Changing the interface of a nanobody against a VapC family toxin

The target is a bacterial VapC family toxin from a type II toxin-antitoxin system.

Target sequence: MTSIVVDASVIVKWLFPHGGNEANTDKALRLFTEIEAERHAVRQPPHWLAEAAAVAVRIDPSTAREKIAAFFDLQFATLASVEVYSAACALSSELGHHLFDTLYHAVALADDCVLVTADERYYQKAKRFGAIVLLADFDTSQ

Starting nanobody (the binder), numbered sequentially along the chain: EVQLVESGGGVVQPGGSLRLSCVASRILLSRSAIAWYRQTPGNQRDWLATILRSGSTTYADSVKGRFTVSRDNAKNTVYLQMNSLRPEDTALYYCRDLIRDYWGQGTLVTVSS

All structures and binding changes described here come from a model's predictions for each variant, and none has been measured.

The first mutant combines R100Y and Y102L in the binder's CDR3. It is predicted to stick to the target far less well than the parent, meaning the best design so far, which here is the starting nanobody. In the parent, R100 lies against target L29 and F32, hydrogen bonds to T33 and forms a salt bridge with E36, while Y102 only grazes L29. Tyrosine cannot make that salt bridge, and leucine removes the aromatic ring at 102. The mutant has no reliable modelled position on the target, so its contacts cannot be read and neither change can be singled out.

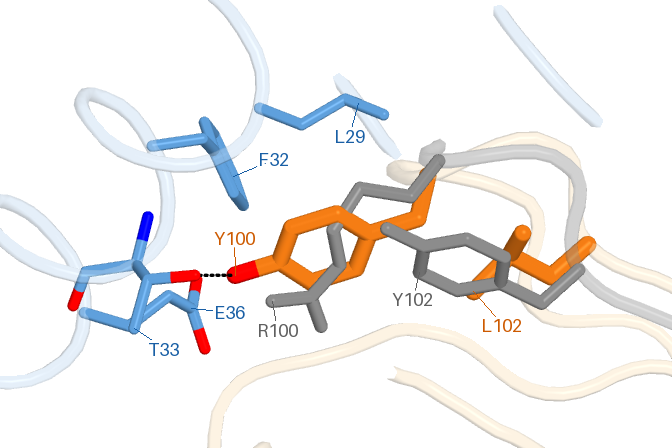
R100Y and Y102L near target L29, F32, T33 and E36, with old side chains in gray, new ones in orange and target residues in blue. Here and below, any dashes link polar atoms that lie close in one sampled model; the text goes by what most predictions agree on, which may be fewer bonds.

The next mutant carries I99L and Y102Q, also in CDR3. Against the parent, the pair is predicted to make a much poorer binder. I99 rests on a hydrophobic patch formed by target F32, A70 and F71. Leucine keeps the nonpolar character but branches farther from the backbone, and glutamine puts a polar amide where Y102 brushes target L29. The model cannot place this mutant with confidence, and the loss could come from either change or from their combination.

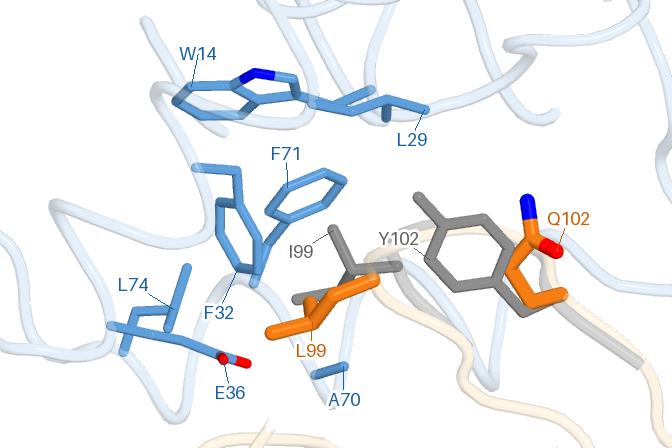
I99L and Y102Q laid onto the parent's pose, near target L29, F32, A70 and F71.

In terms of predicted binding, R31L in CDR1 is a step backward from the parent. R31 lies against target E36 and A37 and hydrogen bonds to the backbone of both. L31 still touches E36 but loses A37 and the hydrogen bonds. A leucine side chain has no donor to offer a backbone carbonyl, which probably explains the decline.

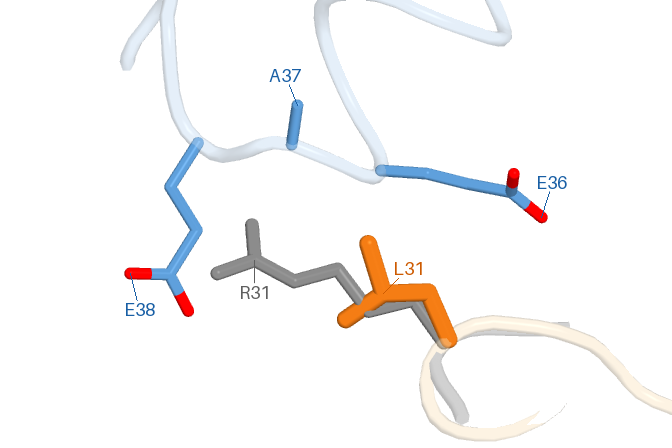
R31L beside target E36, A37 and E38.

With I99K and R100Y together, computed affinity falls far below the parent's, and no dependable complex emerges. Lysine brings a charge to the position that faces target F32, A70 and F71, while tyrosine gives up the salt bridge from R100 to target E36. Burying a charge among nonpolar groups is usually costly, so lysine is a plausible culprit, although this mutant does not isolate it.

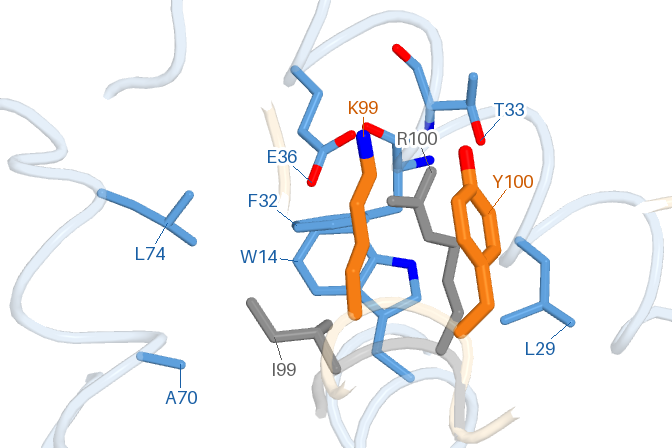
I99K and R100Y laid onto the parent's pose, near target F32, E36, A70 and L74.

For A33I in CDR1, the prediction is a steep decline from the parent. The binder's A33 touches target A70, a meeting of two methyl groups that lets the backbones approach closely. The isoleucine mutant finds no convincing placement. Since both residues are nonpolar, size is the likely problem: a larger, branched side chain may hold the binder away from the target helix.

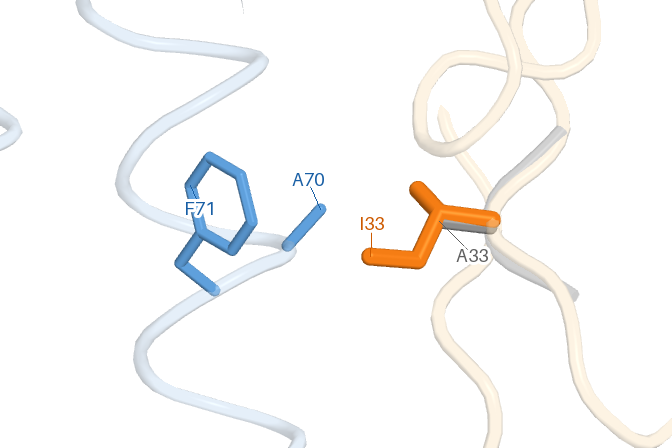
A33I laid onto the parent's pose, beside target A70 and F71.

Once D101N is made in CDR3, the binder is expected to grip the target much more loosely than the parent does. D101 sits against P17 and H18 in a target loop, and its backbone hydrogen bonds to H18. Asparagine has nearly the same shape and could in principle keep these contacts, yet the model cannot settle on a bound arrangement. The old contacts do not explain this, though it suggests that the negative charge matters, perhaps because target K67 is nearby.

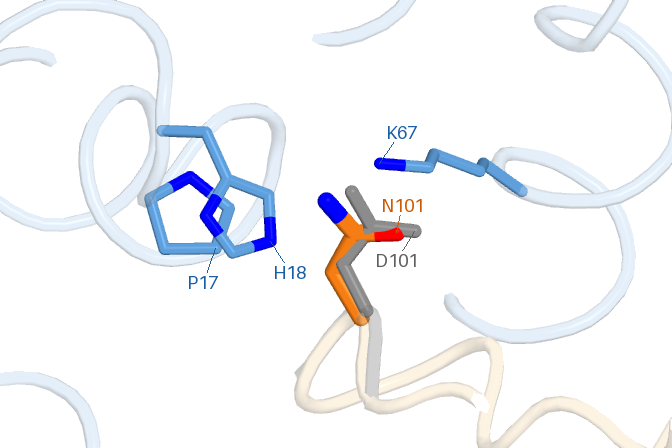
D101N laid onto the parent's pose, near target P17, H18 and K67.

The binder bearing A33M in CDR1 and L52K in CDR2 is predicted to hold the target far more weakly than the parent. A33 meets target A70, and L52 covers A69, A70 and D73 on the same helix. Methionine adds bulk where isoleucine also fared badly. Lysine might pair with D73, but it also brings a charge to a surface made largely of alanines. With no trustworthy structure for the mutant, the two effects cannot be separated.

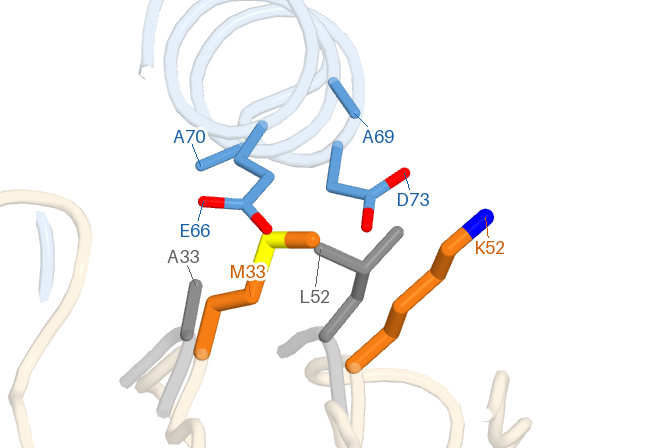
A33M and L52K near target E66, A69, A70 and D73.

Against the parent, L98N in CDR3 is predicted to leave a far poorer binder, whose position on the target is uncertain. L98 leans on target E66. Although glutamate ends in a charge, its stem is nonpolar and can support a leucine. The shorter, polar asparagine probably covers that surface poorly and costs more to remove from water.

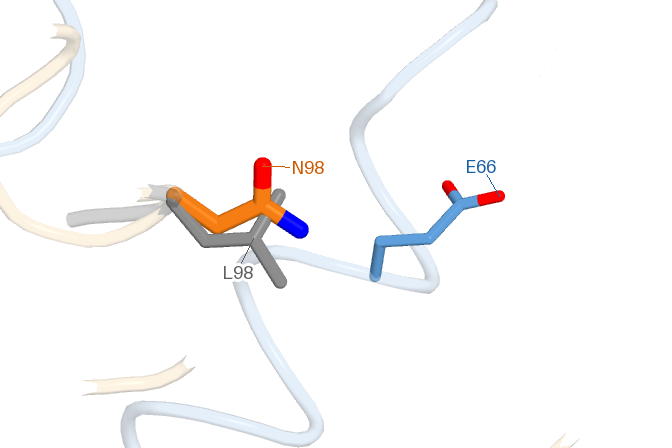
L98N laid onto the parent's pose, beside target E66.

In terms of modelled binding, S54A in CDR2 is a large step backward. S54 hydrogen bonds to target D73 through both its backbone and its side chain. Alanine removes only the hydroxyl, but the model no longer docks the binder reliably. The likely lesson is that the hydroxyl and the backbone together hold the carboxylate of D73, and the backbone alone is not enough.

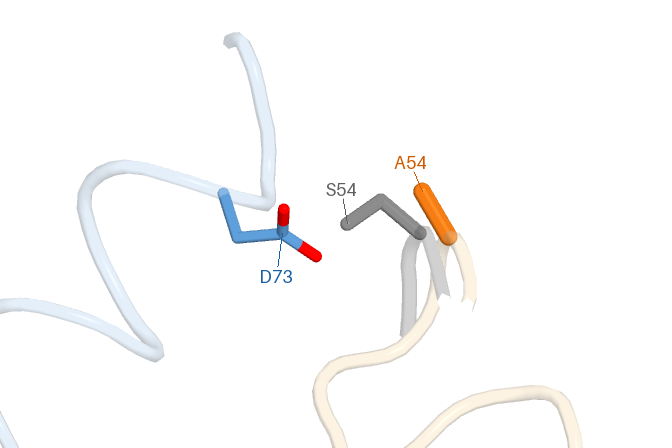
S54A laid onto the parent's pose, beside target D73.

The mutant with R31T and R100E shows a sharp drop in computed affinity relative to the parent. Both arginines engage target E36, R31 at its backbone and R100 through a salt bridge. Threonine probably cannot reach as far as R31, and glutamate at 100 would face a like charge. Both are reasonable explanations, but the changes come together and yield no clear bound structure to check.

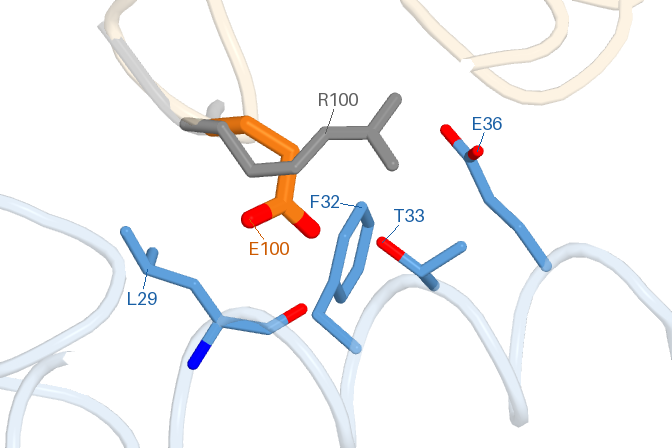
R100E laid onto the parent's pose, near target L29, F32, T33 and E36.

For I99L combined with R100Y, the prediction is an improvement over the parent. L99 keeps the contacts of isoleucine with target F32, A70 and F71 and also reaches L74. Y100 lies against F32 and E36, trades the salt bridge for a hydrogen bond to E36, and bonds to target H18 through its backbone. The rest of the interface adjusts. Binder Y37, in the framework, now touches T63 and hydrogen bonds to E66, and L98 reaches A70. Meanwhile R31 loses its bond to the E36 backbone and its packing with A37, and L52 leaves A69.

Each of these changes appeared earlier, with other partners, in mutants that fared badly, so the result for a pair says little about either member. Fuller coverage of the hydrophobic patch may contribute here, but the credit belongs to the combination. Both changes are carried forward in the new parent.

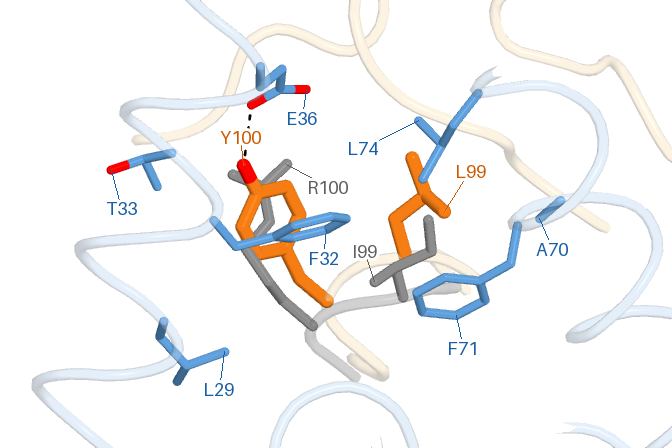
I99L and R100Y near target F32, E36, A70, F71 and L74.

Once R96N is made in CDR3, the binder is expected to grip the target more tightly than this parent does. R96 forms a salt bridge with target D60 and a hydrogen bond with T63, but it also sits close to the positive charge of K67. N96 makes no lasting contact with the target. Instead, binder L98 settles against K67 and framework W103 against T63. Removing a bulky, repelled side chain apparently gains more than its polar bonds were worth. R96N joins the parent.

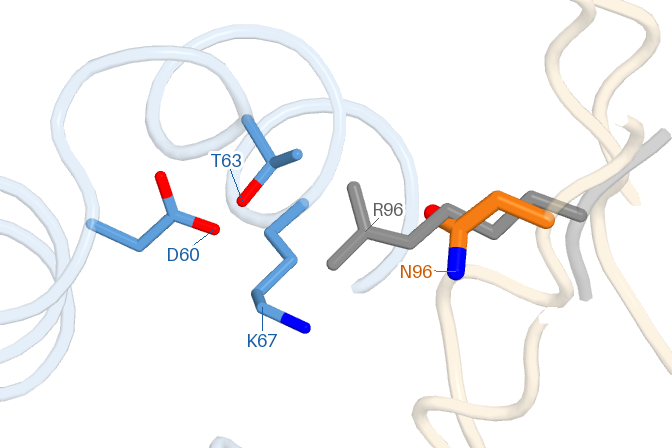
R96N near target D60, T63 and K67.

The binder bearing Y100H and Y102L is predicted to stick to the target better than the parent. Y100 touches target F32, T33 and E36 and hydrogen bonds to E36, and the smaller histidine keeps the F32 contact and the hydrogen bond. Y102 rests on target H18 in this parent, whereas L102 has no steady partner. Elsewhere, binder R31 regains A37 and R53 forms a salt bridge with E38, while D101 loses its packing with H18 and comes near the like charge of D60. These mixed shifts do not clearly explain the gain or assign it to either change. Both are kept in the parent.

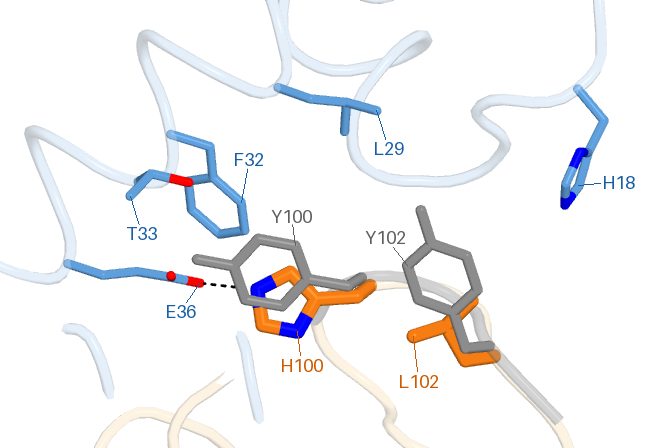
Y100H and Y102L near target H18, L29, F32, T33 and E36.

Against this parent, R31L together with L98N is predicted to give a much poorer binder. R31 lies against target E36 and A37, and L98 now spans E66, K67 and A70. The model finds no secure placement for the mutant. Each change was unfavorable alone in the starting design, and the gains made since evidently cannot offset the two together.

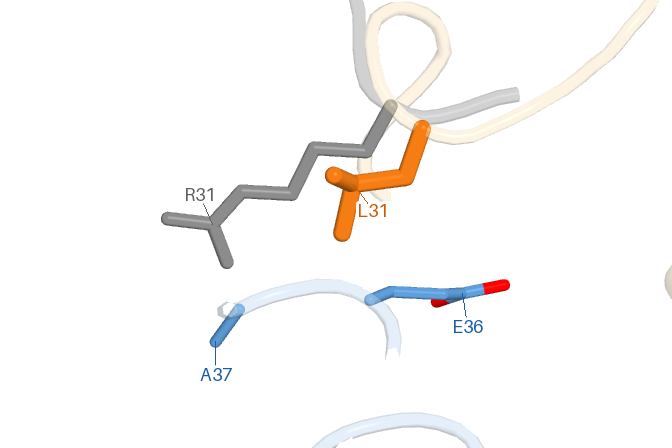
R31L laid onto the parent's pose, beside target E36 and A37.

In terms of predicted binding, L99F is a step backward from the parent. Phenylalanine touches the same target residues as leucine: F32, A70, F71 and L74. Its neighbor H100, however, loses both the contact with F32 and the hydrogen bond to E36. Binder Y37 gains a hydrogen bond to the backbone of target S62 and D101 returns to H18, but these do not compensate. The larger ring probably fits the patch only by displacing the adjacent part of CDR3, and the parent keeps leucine.

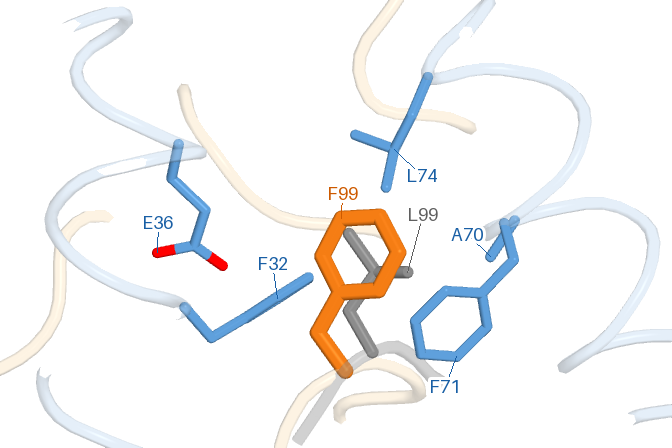
L99F among target F32, E36, A70, F71 and L74.

The best design overall carries R96N, I99L, R100H and Y102L relative to the start. It is predicted to bind far better than the starting nanobody, and its interface is modelled with confidence.

Best design: EVQLVESGGGVVQPGGSLRLSCVASRILLSRSAIAWYRQTPGNQRDWLATILRSGSTTYADSVKGRFTVSRDNAKNTVYLQMNSLRPEDTALYYCNDLLHDLWGQGTLVTVSS

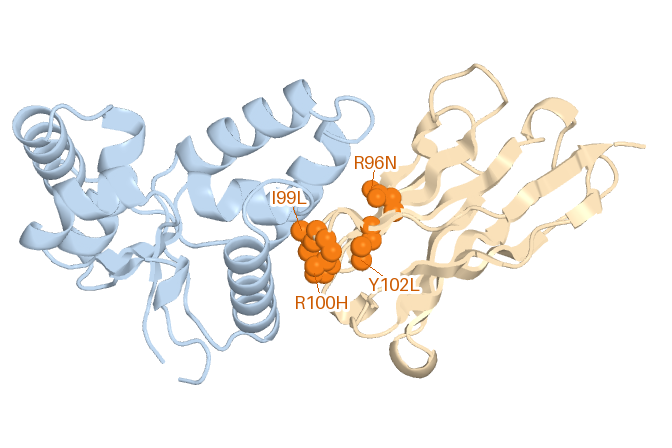
The whole final complex, with the target in pale blue, the binder in pale orange and the side chains that differ from the start as orange spheres.

On this target, the predictions favor a binder that covers the hydrophobic patch of F32, A70, F71 and L74 with a medium-sized aliphatic side chain, here leucine at binder position 99. Beside it, they favor leucine at 98 against target E66, K67 and A70, and a small residue at 33 facing A70. Leucine at 52, over target A70 and D73, is also retained, although it was never changed alone.

Around this core, the favored groups are polar: a serine hydroxyl at binder position 54 for target D73, arginine at 31 beside E36 and A37, and aspartate at 101, which in the best design touches P17 and pairs with K67. Position 100 does well with a ring that can lie on F32 and hydrogen bond to E36, though the result depends on its neighbors. Binder R53, never varied, adds bonds to E36, E38 and D73, and positions 96 and 102 need no direct contact. The predictions disfavor added bulk at 33, phenylalanine at 99, asparagine at 98 or 101, and arginine at 96 near target K67. Less certainly, because these were tried only in pairs, they also argue against lysine at 52 or 99 and an acidic residue at 100 facing E36.